The starting design is an 86-residue minibinder that lays two helices against an N-acetyltransferase domain-containing protein from Pseudomonadota.

Target: MTLAGAFAQAVPRAGERVRFRSADAGDAAACAPLVFASGVAEFGFFLGESDARCIAFLQQAFRSRHGRFSWRRHRVAVADDGAVLAVMAIHDGQQTMFDDVHVVWALARCFGVRRTIGQLLRGLILETEIPAPKRSQILVAHCATDERQRGTGIFSALFRDALDTGALPGDGSRDVVLDVLTRNVRARVLYERLGFTALPRPRARSRRLPAELDSIRMRLSRRV

Starting binder: DSQRFLLIFVAEYLKEVEEFLKKPPSKNSEDFTKKTRRFSKRLRPIEEILEEYLDYLEDTDDDDSSSERRSISSVLSRIRSLLSKQ

The binder's first helix rests on a largely hydrophobic target surface that includes V101, V104, L120 and L124. Its second helix crosses the target's L121 to T128 and meets an arginine-rich loop, R203 to R208. Every structure and binding outcome here is computed, not measured. Each variant is compared with its parent, the best design so far.

The binder's Y56 lies against the target's T128 and R203. Is the variant with Y to F at position 56 predicted to bind more strongly? No, it appears to bind more weakly, and its placement is uncertain. Only a hydroxyl is removed, and the parent's contacts do not explain why that matters.

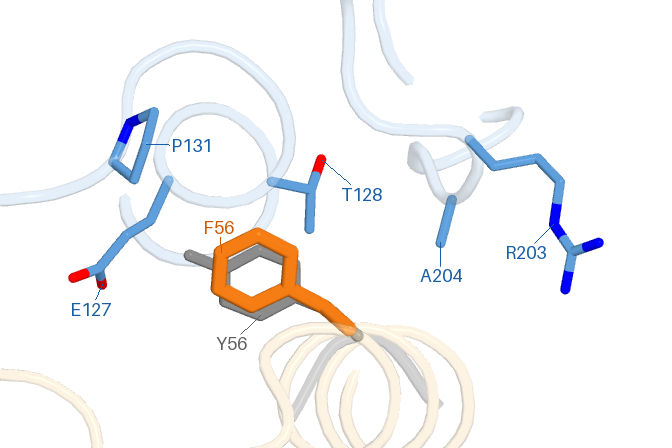
Y to F at position 56 near the target's T128 and R203, with the old side chain gray, the new one orange and target residues blue. In every panel, a dashed line is a polar contact in that particular model; the text counts only contacts that most of the models share.

The binder's I46 grazes the target's L121, while E52 engages its S206 and R208, and Y53 its L124, E127 and T128. What happens to binding with I to V at position 46, E to R at 52 and Y to N at 53? It likely falls sharply. No reliable pose emerges. Arginine facing an arginine-rich loop may be repelled, but the substitutions cannot be judged separately.

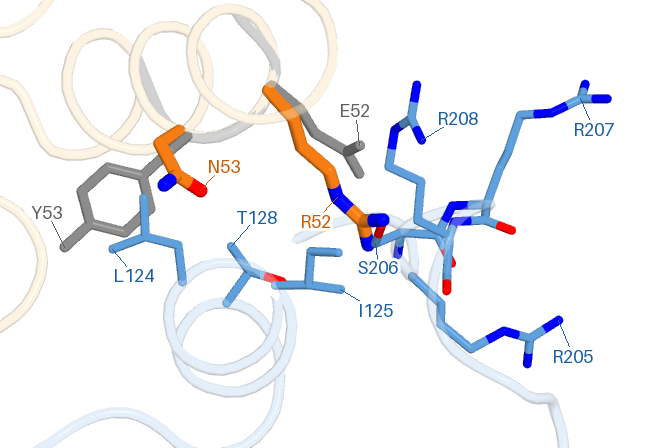
E to R at 52 and Y to N at 53, overlaid on the parent's pose near the target's L124, T128 and R208.

The binder's D1 adjoins the target's D100, F5 covers its V101 and V104, and E52 and D59 pair with its R208 and R203. Would D to E at position 1, F to W at 5, E to H at 52 and D to Y at 59 be worth keeping? Not especially; predicted binding barely changes. W5 covers the same valines, and H52 and Y59 trade salt bridges for packing. A new bridge from the binder's E48 to the target's R207 may compensate.

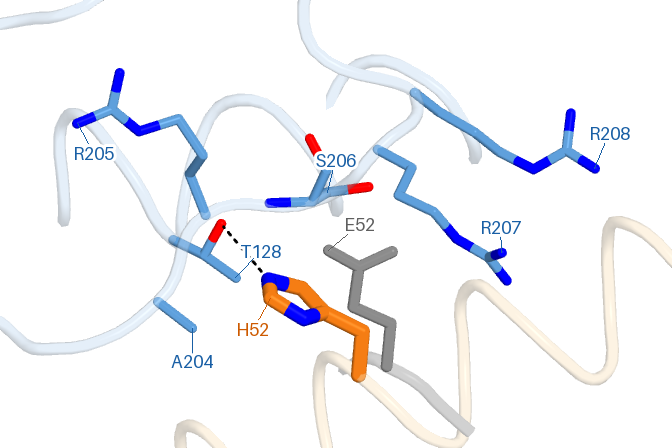
E to H at position 52 beside the target's T128, S206 and R208.

The binder's D1 presses its negative charge close to the target's D100. How does D to S at position 1 affect the thermodynamic favourability of binding? It is predicted to go up. Serine makes no lasting contact, so the gain probably comes from relieving repulsion. This variant becomes the parent.

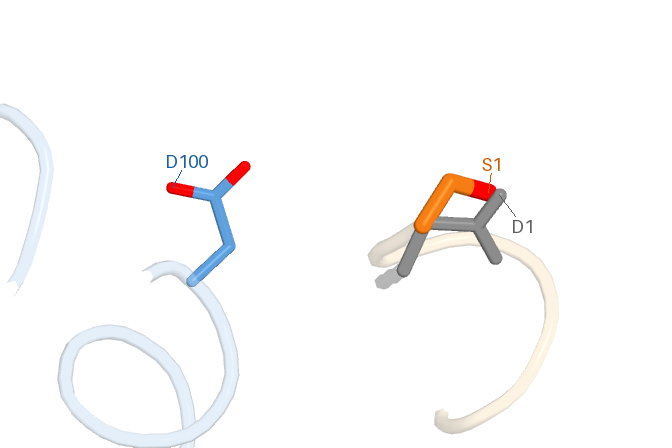
D to S at position 1 beside the target's D100.

The binder's R4 has no regular partner, F5 covers the target's V101 and V104, E48 pairs with its R208, and Y53 meets its L124, E127 and T128. Is the variant with R to M at position 4, F to I at 5, E to Y at 48 and Y to N at 53 predicted to bind more strongly? No, it appears to bind much more weakly, with no dependable pose. Losing two interface rings and an acid together is a plausible cause.

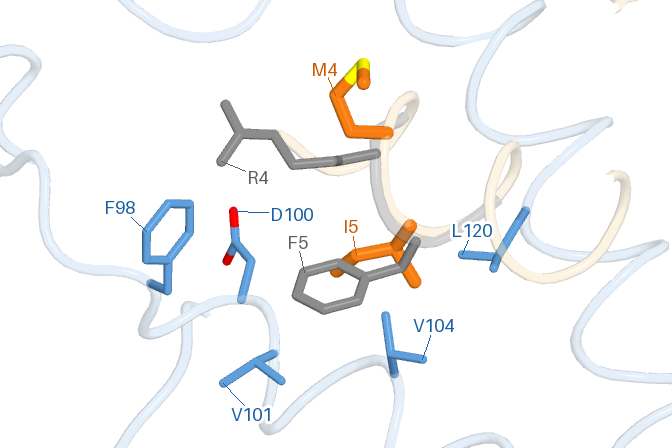
F to I at 5 and R to M at 4, overlaid on the parent's pose near the target's D100, V101 and V104.

The binder's F5 and Y53 sit as before, S40 has no steady partner, and I49 nestles against the target's L121, I125 and R208. What happens to binding with F to Y at position 5, S to D at 40, I to H at 49 and Y to H at 53? It likely drops steeply. The complex cannot be modelled with confidence, so no single substitution can be blamed.

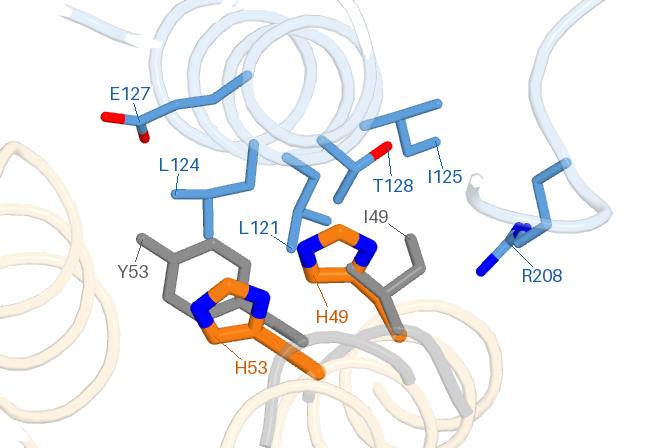
I to H at 49 and Y to H at 53 near the target's L121, L124, I125 and E127.

In the parent, E52 touches and hydrogen-bonds to the target's S206. Would E to D at position 52 be worth keeping? Yes, predicted binding improves greatly. D52 forms a salt bridge and a backbone hydrogen bond with the target's R207, which the binder's E48 and E51 also engage. The shorter acid seems to let the loop settle against this negative cluster, outweighing a lost hydrogen bond from the binder's Y53 to the target's E127. This variant is the new parent.

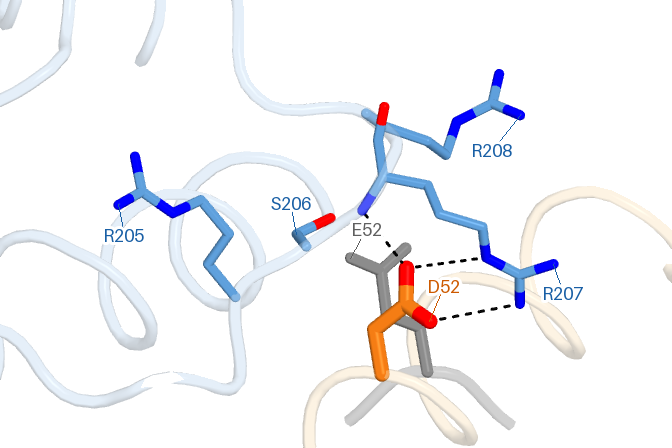
E to D at position 52 beside the target's S206, R207 and R208.

The binder's L6 contacts the target's L120, L121 and L124, E48 holds its R207 and R208, Y56 rests on its T128, and D59 bonds to its backbone at R203 and A204. How is the favourability of binding affected by L to V at position 6, E to K at 48, Y to N at 56 and D to N at 59? It is predicted to go down substantially. V6 no longer reaches the target's L121, K48 cannot pair with arginine, and N59 only brushes the loop. Thinner packing and less negative charge probably both contribute.

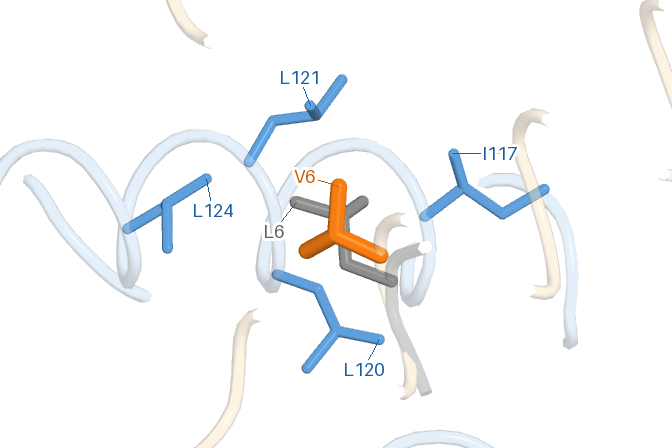
L to V at position 6 near the target's L120, L121 and L124.

The binder's I49 sits among the target's L121, L124, I125 and R208. Is the variant with I to H at position 49 predicted to bind more strongly? No, it appears to bind far more weakly. H49 loses the target's L124, and the binder's E48 releases R207. With these neighbours, a polar ring seems a poor replacement for isoleucine.

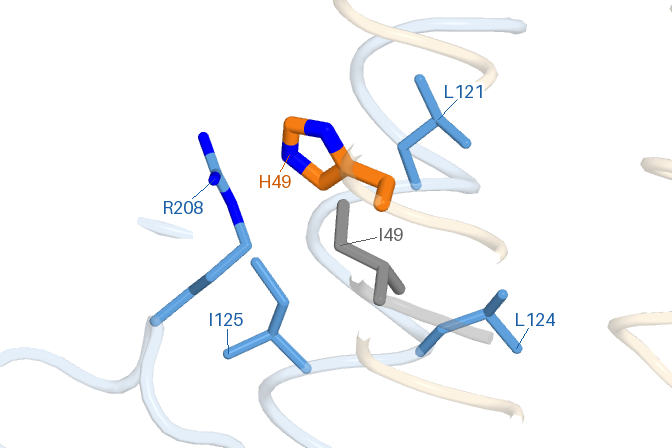
I to H at position 49 among the target's L121, L124, I125 and R208.

The binder's S2 touches the target's D100, V10 has no steady partner, and I49 sits as before. What happens to binding with S to F at position 2, V to I at 10 and I to H at 49? It likely stays put. F2 fills a pocket lined by the target's F46, V103, L120 and G123, while I10 just skims its I117. Since H49 alone is costly, the other two substitutions apparently repay that cost, probably mostly through F2.

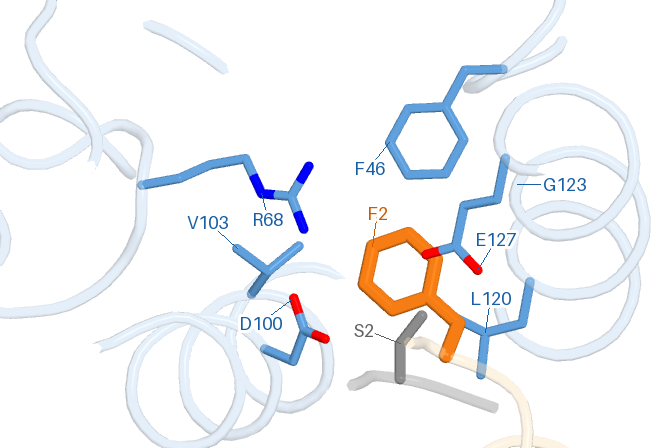
S to F at position 2 among the target's F46, V103, L120 and G123.

The binder's R42 has no consistent target contact. Would R to H at position 42 be worth keeping? Not especially; predicted binding hardly moves. Histidine finds no partner either, which probably explains the indifference.

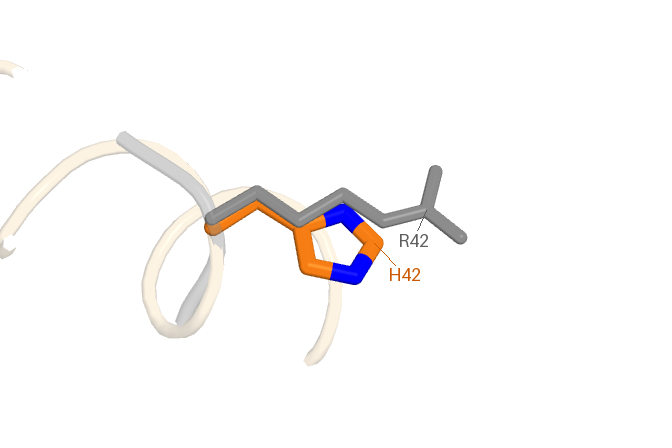
R to H at position 42, with no target residue close enough to draw.

The binder's L6 lies against the target's L120, L121 and L124. How does L to M at position 6 affect the favourability of binding? It is predicted to go down. Methionine touches the same leucines, so the contacts offer no explanation, though its more flexible chain may cost more to hold still.

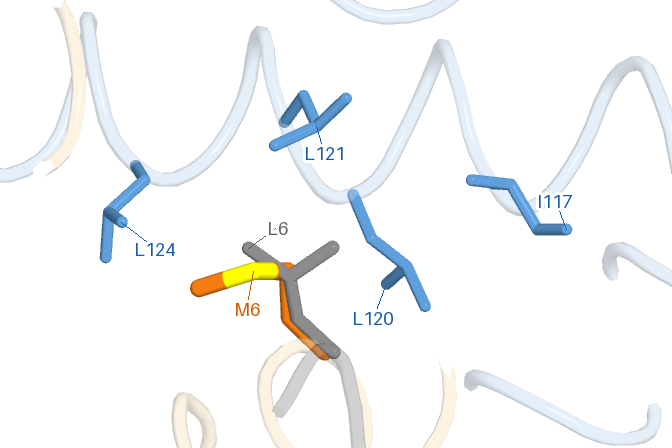
L to M at position 6 near the target's L120, L121 and L124.

The binder's S2 meets the target's D100, F9 its I117 and L120, and Y53 its L124 and E127, while R38 has no steady partner. Is the variant with S to F at position 2, F to L at 9, R to S at 38 and Y to H at 53 predicted to bind more strongly? Yes, it appears to, and it becomes the parent. F2 again fills the pocket, and the binder's S1 hydrogen-bonds to the target's E127. L9 meets the target's T116 and I117, H53 keeps L124, and S38 stays free. Burying F2 is a likely benefit, though it is never tested alone.

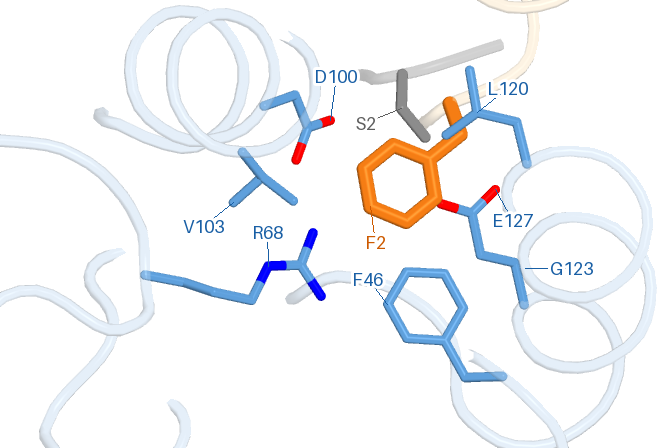
S to F at position 2 among the target's F46, D100, L120 and E127.

The binder's I49 now touches the target's L121, I125 and R208. What happens to binding with I to W at position 49? It likely stays about level. Tryptophan also reaches the target's F45 and R122, but the extra contact brings no clear predicted gain.

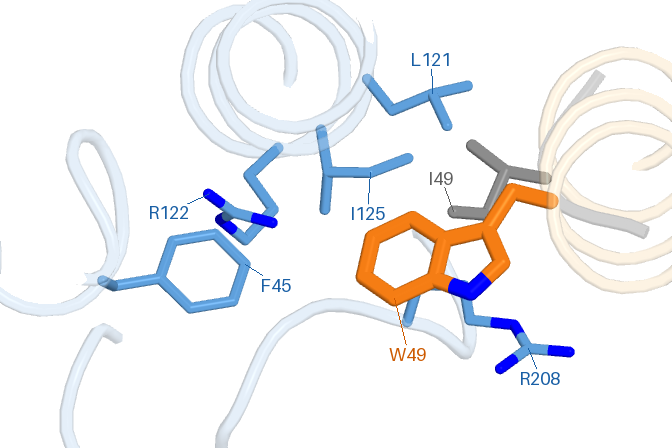
I to W at position 49 near the target's F45, L121, R122 and I125.

The binder's Q3 grazes the target's L124, P45 has no regular partner, and I49 is unchanged. Would Q to L at position 3, P to E at 45 and I to H at 49 be worth keeping? Yes, predicted binding improves, and all are kept. L3 and L6 now pack against the target's L124, E45 meets its L121, and H49 retains isoleucine's partners. Better coverage of these leucines, perhaps with a helix freed of proline, may accommodate histidine, but no substitution earns individual credit.

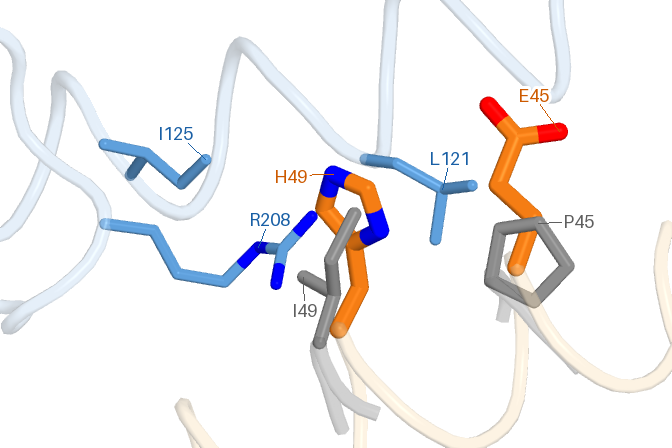
I to H at 49 and P to E at 45 near the target's L121, I125 and R208.

This last variant is the best overall, with a confidently modelled interface and far stronger predicted binding than the start.

Final binder: SFLRFLLILVAEYLKEVEEFLKKPPSKNSEDFTKKTRSFSKRLREIEEHLEDHLDYLEDTDDDDSSSERRSISSVLSRIRSLLSKQ

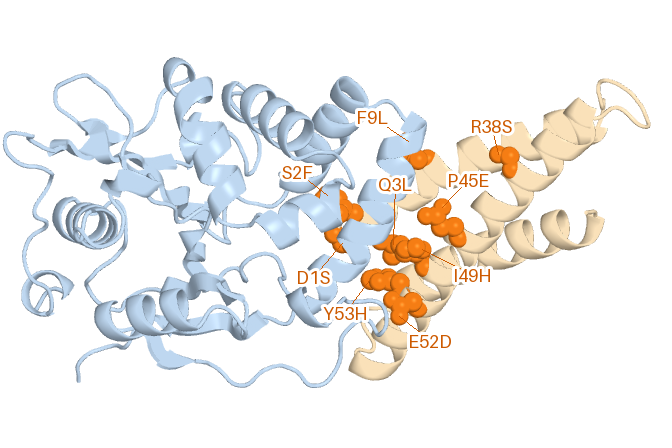
The final complex, with the target pale blue, the binder pale orange and side chains that differ from the start as orange spheres.

The predictions favor a hydrophobic first helix, with phenylalanine at position 2 in the target's F46 pocket, an aromatic ring at 5 over its valines, and leucines at 3, 6 and 9 along its I117 to L124 stretch. Of these, leucine at 6 has the most direct support, outperforming methionine. On the second helix they favor acids facing the target's arginine loop, especially aspartate at 52 alongside glutamate at 48, and tyrosine at 56 against its T128. Position 49 accepts isoleucine or tryptophan, but histidine only alongside other changes. They disfavor aspartate at position 1 beside the target's D100 and, less certainly, positive charges facing the loop or asparagine at 53.